User: The target is an HMA domain-containing protein from Micrococcaceae.

Target sequence: MTTHASPASLAAPADDRQDWQTRVLSVPGLDGAAPIGGGCCAIAADDAVREELESWPGITVENIDSAAEIVTVRLQRGESGRLADAVEAVRDLGFPGAGATTL

Starting nanobody, numbered sequentially along the chain: QVQLQESGGGLVQPGGSLRLSCAASGSISSLLVLGWYRQAPGKQREQVATIYGTSYTEYADSVKGRFTISRDNAKNTVYLQMNSLKPEDTAVYYCNAERLGDGDYVETSWGQGTQVTVSS

Predicted structure:
């Protein structure tokens, strides 16, 4: 019984890396940021940003460089609008200067 | 706009090593993406290695394990260490930098290129 993974896609070379692109977010304030949230449930700022970005379909966090205040993501091609919405969510977490490259 | 100048190219035997340098006219600490591209005669320019921020890197499959990109902010220089060179690495190598400007404008800079030739 086959599951959700298509057998045809497993039989062919995986070309999905050509359908992904790397983007960089600048997140001013990330270096030394206080944990996000309150009381016993606060989480590290890096973890909060990662969780927020990865909650968006087609966005994977590849690296967080807190000292440089940047986040490197992989994004499915054609999803730049989704990245813009995700950046706005990062701003709402407490990083109002966050932005992403458009190229 | 940052000016970039490559150096360190030359003729080398297969299996040899070269270290390319890319000197910037200003501070590279604000540059978000730094990279090396190459173009062989009759072929399209291709990504070789890219560094995002201070330490996250991507490499073309054809150079993984042989090439290493690095940056030295104090010297305003980006390096490409190339080991185990092969004839197919023969190309002009270009340095590239990107940063986010005002209003989501991406500033892109390219060097003039340095020739690397791998032959016996």
């Amino acid at each position: 019984m086959t599951t959700h993974a298509s057998p045809a896609s497993l039989a062919a070379p995986a070309d999905d890396r050509q359908d992904w692109q790397t983007r960089v977010l600048s997140v001013p304030g990330l270096d030394g940021a206080a944990p996000i949230g309150g009381g016993c449930c606060a989480i590290a700022a890096d973890d909060a940003v990662r969780e927020e970005l990865e909650s968006w379909p087609g966005i994977t966090v590849e690296n967080i460089d807190s000292a440089a205040e940047i986040v490197t993501v992989r994004l499915q091609r054609g999803e730049s609008g989704r990245l813009a919405d995700a950046v706005e969510a990062v701003r709402d977490l407490g990083f109002p200067g966050a932005g992403a490259t458009t190229l | 706009q940052v000016q970039l100048q490559e150096s360190g190219g030359g003729l080398v035997q297969p299996g040899g090593s070269l270290r390319l340098s890319c000197a910037a006219s200003g501070s590279i600490s604000s540059l978000l993406v730094l990279g090396w591209y190459r173009q062989a005669p009759g072929k399209q320019r291709e990504q070789v290695a890219t560094i995002y921020g201070t330490s996250y890197t991507e490499y073309a499959d054809s150079v993984k394990g042989r090439f290493t990109i690095s940056r030295d902010n104090a010297k305003n220089t980006v390096y490409l260490q190339m080991n185990s060179l092969k004839p197919e690495d023969t190309a002009v190598y270009y340095c590239n930098a990107e940063r986010l400007g005002d209003g989501d404008y991406v500033e892109t800079s390219w060097g003039q290129g340095t020739q690397v030739t791998v032959s016996s």

All structures and binding changes here are computed predictions, and none is confirmed by measurement.

In the binder's CDR2, G53 only grazes the target's D65 and I70. Is predicted binding worse or better with G53R?

Expert: Worse. The model finds no reliable placement for this design, so there are no new contacts to read. A long arginine may not fit where glycine sits. The starting design remains the parent, the best so far.

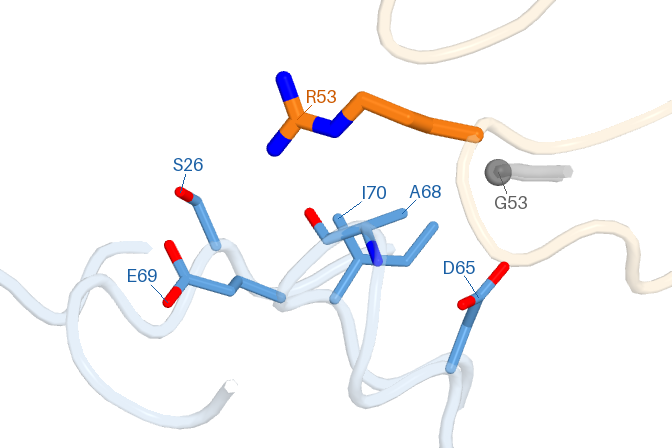
G53R laid onto the parent's pose near the target's S26, D65 and I70, with the old side chain gray, the new one orange and target residues blue. Throughout, dashed lines are the polar contacts of just the one model drawn; some don't hold up in repeat predictions, and the text doesn't count them.

User: The binder's L32, in CDR1, rests against the target's V24. What's the predicted effect of L32S on binding?

Expert: Strongly positive, and this design becomes the parent. S32 only brushes the target's I70, but the binder shifts and CDR3 engages: its L100 packs against the target's V24 and T101, and G101 makes a backbone hydrogen bond to the target's S26. Removing the leucine probably lets the binder settle into a better fit.

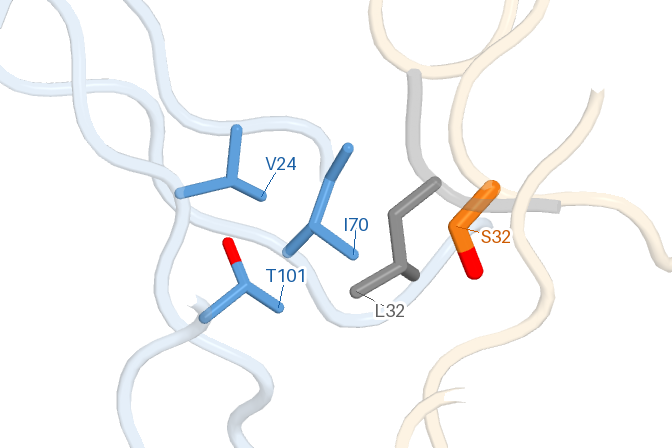
L32S with the target's V24, I70 and T101.

User: The binder's E58, in CDR2, hydrogen-bonds to the target's T22, and G103, in CDR3, pairs backbone to backbone with the target's G97. Which direction does predicted affinity move with E58D and G103S?

Expert: Downward, so the parent stays. S103 keeps the backbone bond, while D58 has no lasting contact. Aspartate may be too short to reach the target's T22, though the two mutations are not separated.

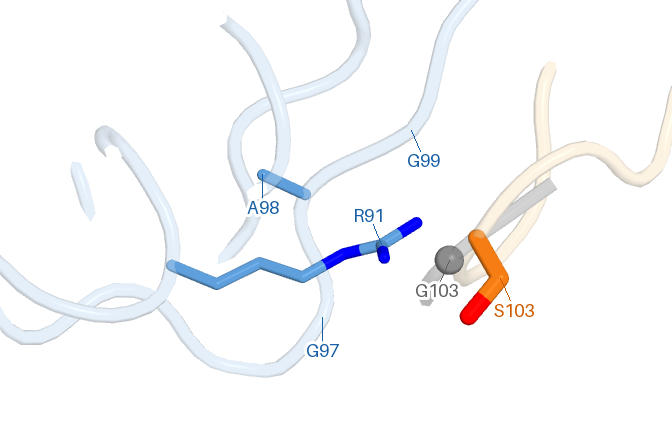
G103S with the target's R91, G97, A98 and G99.

User: The binder's Y52, in CDR2, lies against the target's T22, V24 and T72. Its Y56 packs against the target's E62, N63 and T72 and hydrogen-bonds to E62, while D104, in CDR3, bonds to the target's backbone at A100. What's the predicted verdict on Y52F, Y56A and D104E?

Expert: Very unfavorable: much weaker predicted binding, with no dependable pose. Alanine removes a whole ring from the target's strand surface, a plausible cost, but this design cannot single out one mutation. None is kept.

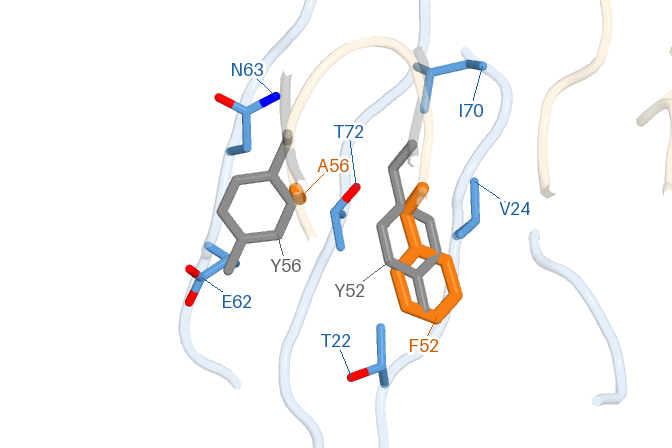
Y52F and Y56A with the target's T22, V24, E62, N63, I70 and T72.

User: The binder's L100 sits against the target's V24, S26 and T101. Is L100F expected to give a better, worse or equivalent binder?

Expert: A worse binder, so leucine stays. F100 keeps those neighbors and also reaches the target's I70, so the contacts do not explain the decline. A flat, rigid ring may suit this spot less well than a branched side chain.

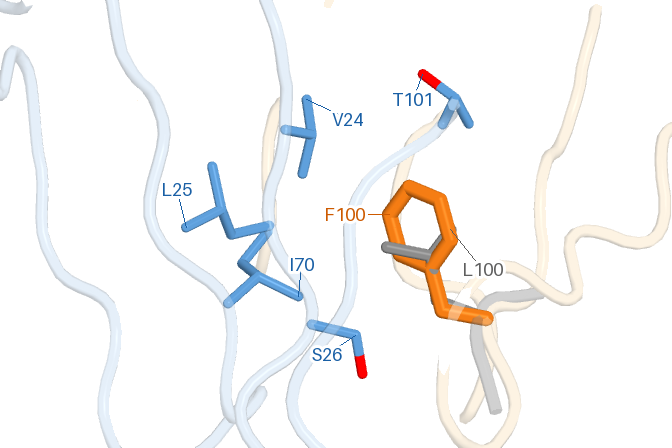
L100F with the target's V24, L25, S26, I70 and T101.

User: The binder's S30, in CDR1, has no stable contact, and T54, in CDR2, hydrogen-bonds to the target's D65 through backbone and side chain. Is predicted binding worse or better with S30V and T54S alongside L100F?

Expert: Much worse, and the parent is unchanged. V30 stays out of contact, and S54 keeps the bonds to the target's D65. F100 lies against the target's V24, L25, S26 and T101, and the binder's S32 now meets the target's I70. However, CDR3 loses its backbone bonds to the target's S26 and G97, which may account for the drop. L100F is unfavorable alone, but the other mutations may add to the cost.

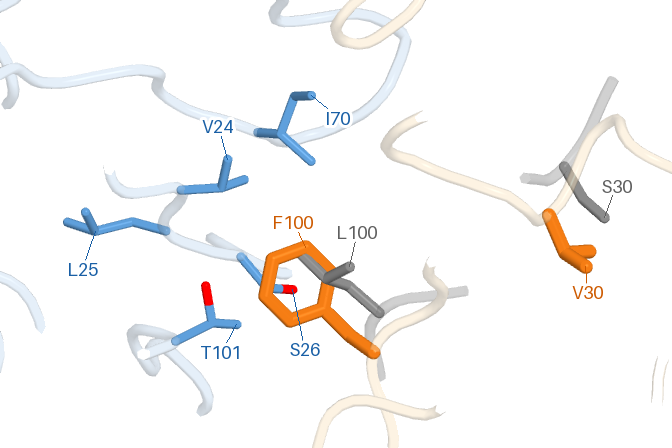
L100F and S30V with the target's V24, L25, S26, I70 and T101.

User: At the base of CDR3, the binder's E98 barely reaches the target's L103, and the binder's G103 has its backbone bond to the target's G97. What's the predicted effect of E98N and G103N?

Expert: Positive, and both enter the parent. The binder's N103 preserves the backbone bond, while its N98, V33 and V106 all now pack against the target's L103. Removing a negative charge may let the binder close around this terminal leucine, although the credit belongs to the pair.

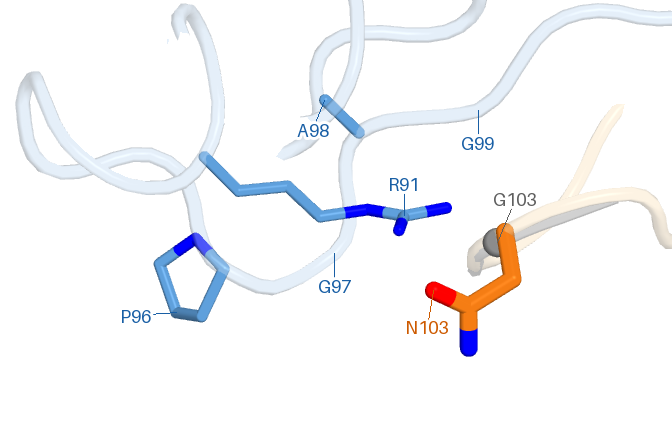
G103N with the target's R91, P96, G97, A98 and G99.

User: The binder's D104 now only skims the target's G99, A100 and T101. Which direction does predicted affinity move with D104G?

Expert: Sharply downward, so the parent holds. The binder adopts a different pose, with G104 just brushing the target's T102. Such light contacts explain little. Glycine may loosen CDR3 enough, in this parent, to change how it docks.

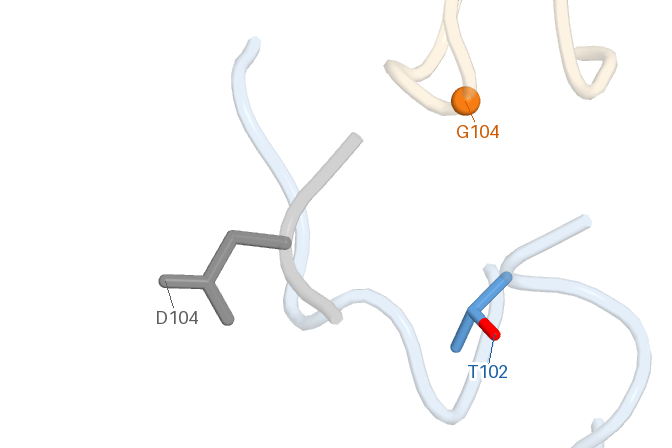
D104G near the target's T102, with the old binder laid onto the new pose.

User: The binder's T54 still hydrogen-bonds to the target's D65. What's the predicted verdict on T54K?

Expert: Strongly unfavorable, and it is not kept. No trustworthy pose emerges. Lysine complements aspartate in charge, but it is probably too long to reproduce the close hydrogen bonding of threonine.

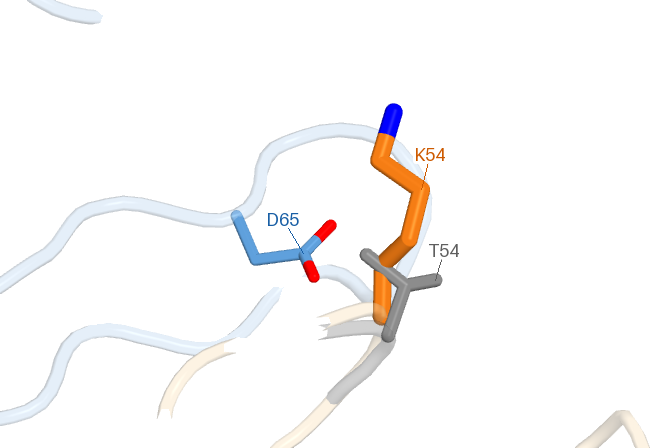
T54K laid onto the parent's pose beside the target's D65.

User: The binder's Y52 covers the target's T22, V24 and T72. Is Y52F alone expected to give a better, worse or equivalent binder?

Expert: About equivalent, so the parent keeps tyrosine. F52 covers the same residues, suggesting that the ring does the work and the hydroxyl adds little. It also makes Y52F a less likely cause of the earlier loss with Y56A and D104E.

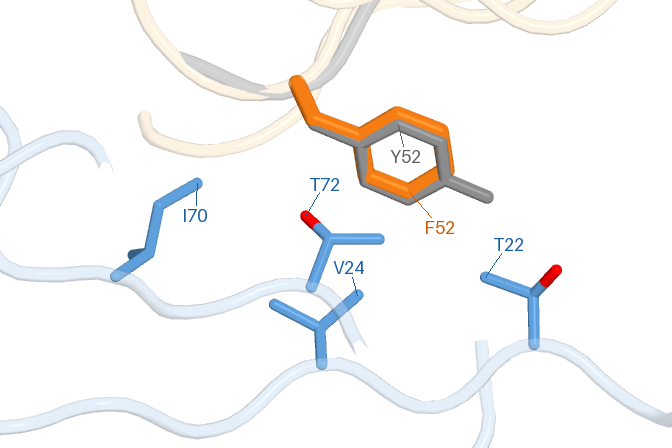
Y52F with the target's T22, V24, I70 and T72.

User: Besides that ring, the binder has D102 in CDR3, lightly touching the target's P28 and G97. Is predicted binding worse or better with Y52V and D102M?

Expert: Far worse, and neither is kept. The binder shifts: V52 meets the target's V24, I70, T101 and L103, M102 lies against the target's A84, V87 and E88, and V106 leaves the target's L103. Losing the ring may unseat CDR2, or methionine may draw CDR3 toward another patch.

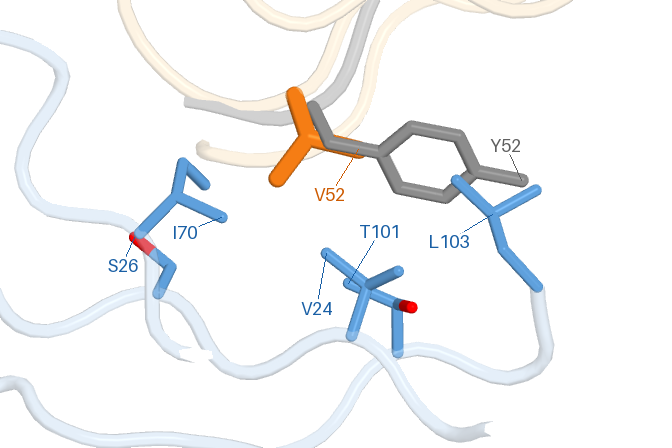
Y52V with the target's V24, S26, I70, T101 and L103, the old binder laid onto the new pose.

User: The binder's T54 bonds to the target's D65, Y56 bonds to the target's E62 and packs against E62, N63 and T72, and D104 skims the target's G99 to T101. What's the predicted effect of T54N, Y56F and D104G together?

Expert: Positive, and this design is the new parent. N54 keeps the bonds to the target's D65, F56 keeps the packing without the bond to E62, and G104 lightly touches the target's G99 to T102. The contacts offer no clear reason for the gain. Since D104G alone is very unfavorable, its effect evidently depends on context. Perhaps the altered CDR2 holds the pose well enough to tolerate a more flexible CDR3.

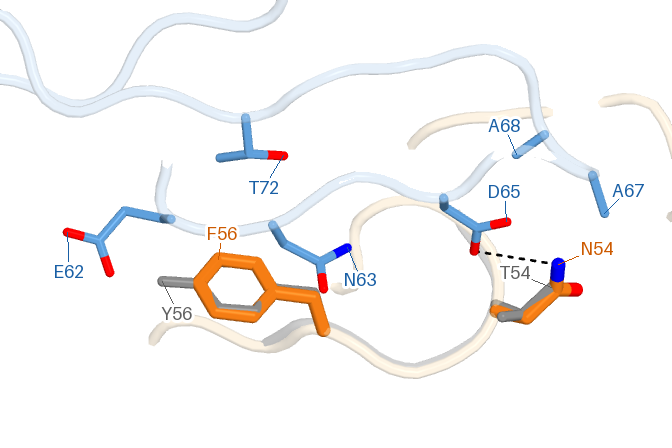
Y56F and T54N with the target's E62, N63, D65, A67, A68 and T72.

User: The binder's V33, in CDR1, packs against the target's L103. Which direction does predicted affinity move with V33W?

Expert: Steeply downward, so valine stays. W33 reaches the target's V24 and T101 as the pose shifts. The binder's N98 loses the target's L103, and the CDR3 backbone bonds to the target's S26 and G97 disappear. The bulky tryptophan likely pushes CDR3 out of place.

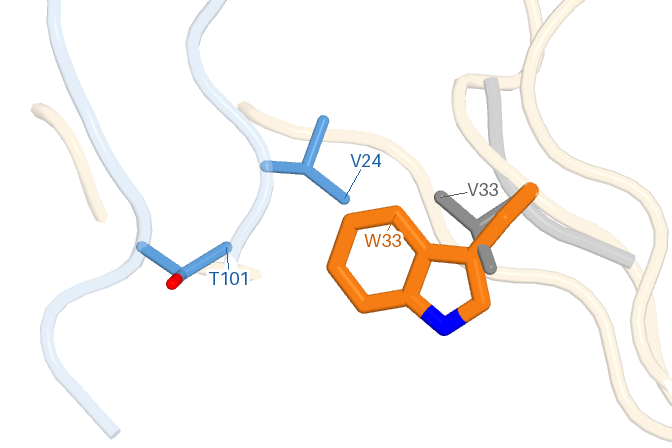
V33W with the target's V24 and T101, the old binder laid onto the new pose.

User: The binder's F56 lies across the target's E62, N63 and T72. What's the predicted verdict on F56H?

Expert: Very unfavorable, and the parent stands. The model cannot place this design with confidence. Histidine's smaller, more polar ring probably covers this surface less well than tyrosine or phenylalanine does.

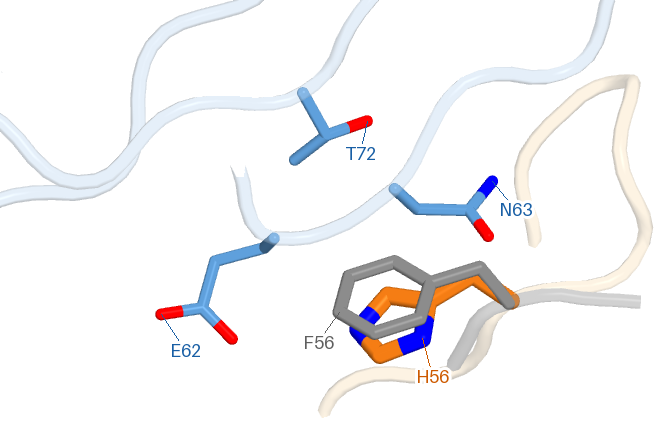
F56H laid onto the parent's pose by the target's E62, N63 and T72.

User: The binder's N98 rests against the target's L103. Is N98S expected to give a better, worse or equivalent binder?

Expert: A much worse binder, with no reliable pose, so asparagine stays. Serine may be too short to meet that leucine or to support the base of CDR3. Given the earlier gain with E98N and G103N, merely lacking a charge here seems insufficient.

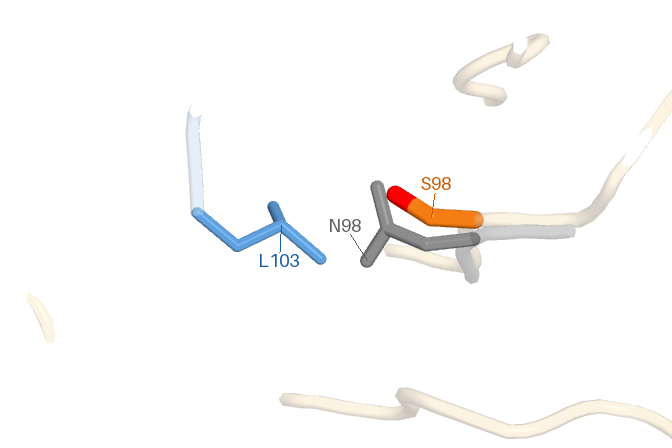
N98S laid onto the parent's pose near the target's L103.

User: The binder's F56 covers the target's E62, N63 and T72, while E58 bonds to and packs against the target's T22. Is predicted binding worse or better with F56L and E58V?

Expert: Much worse, and both are dropped. No convincing pose forms. Leucine lacks the flat ring, and valine cannot make glutamate's side-chain hydrogen bond, so either or both could be responsible.

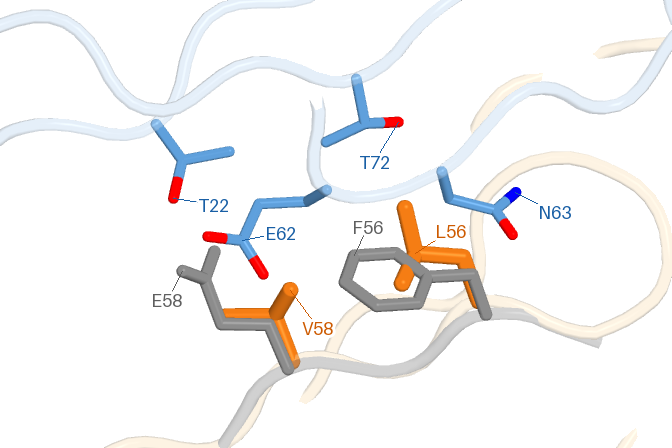
F56L and E58V laid onto the parent's pose with the target's T22, E62, N63 and T72.

User: The binder's N54 hydrogen-bonds to the target's D65 through backbone and side chain. What's the predicted effect of N54S?

Expert: Strongly negative, with no dependable pose, so the parent keeps N54. Serine does bond to the target's D65 in the earlier design with T54S, so an inability to make that bond is an unlikely explanation. Asparagine may help shape the CDR2 turn, which could matter more in this parent.

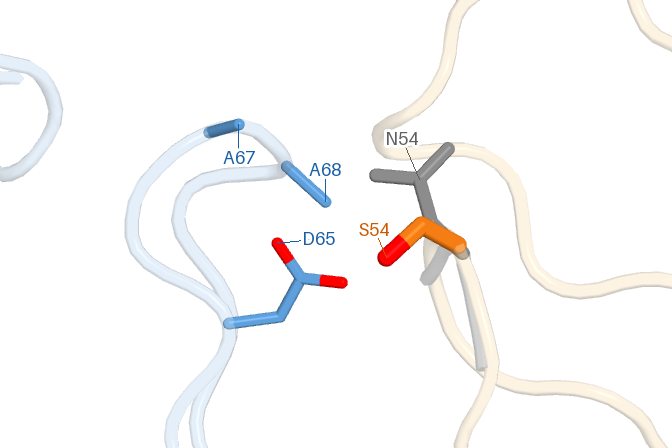
N54S laid onto the parent's pose near the target's D65, A67 and A68.

User: Which design is best overall?

Expert: The one carrying L32S, T54N, Y56F, E98N, G103N and D104G. It is predicted to bind far better than the starting design, and its interface is modelled with confidence.

Final sequence: QVQLQESGGGLVQPGGSLRLSCAASGSISSLSVLGWYRQAPGKQREQVATIYGNSFTEYADSVKGRFTISRDNAKNTVYLQMNSLKPEDTAVYYCNANRLGDNGYVETSWGQGTQVTVSS

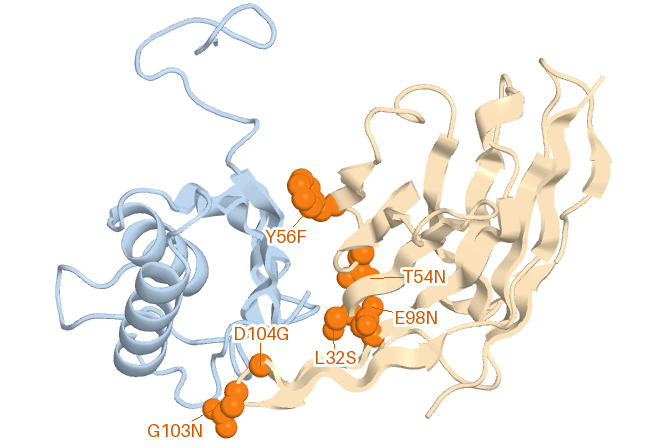
The whole final complex, with the target pale blue, the binder pale orange and side chains that differ from the start as orange spheres.

User: What does this target want from a binder?

Expert: Along the target's strands, the predictions favor two aromatic rings from CDR2: tyrosine or phenylalanine at binder position 52, over the target's T22, V24 and T72, and phenylalanine at 56, over its E62, N63 and T72. Beside them, they favor the binder's N54 bonding to the target's D65, and E58, long enough to reach the target's T22.

Around the target's L103, they favor the binder's modestly sized V33, N98 and V106. The rest of CDR3 holds on through L100, against the target's S26 and T101, and through backbone bonds from positions 101 and 103 to the target's S26 and G97. A small serine at binder position 32 appears to make room for this arrangement.

The predictions argue against bulkier replacements at binder positions 33, 53 and 100, lysine or serine at 54, histidine at 56 and serine at 98. Designs that remove either CDR2 ring or replace E58 also fare poorly, though always with other mutations present. Glycine at 104 is favored only in the company of N54 and F56.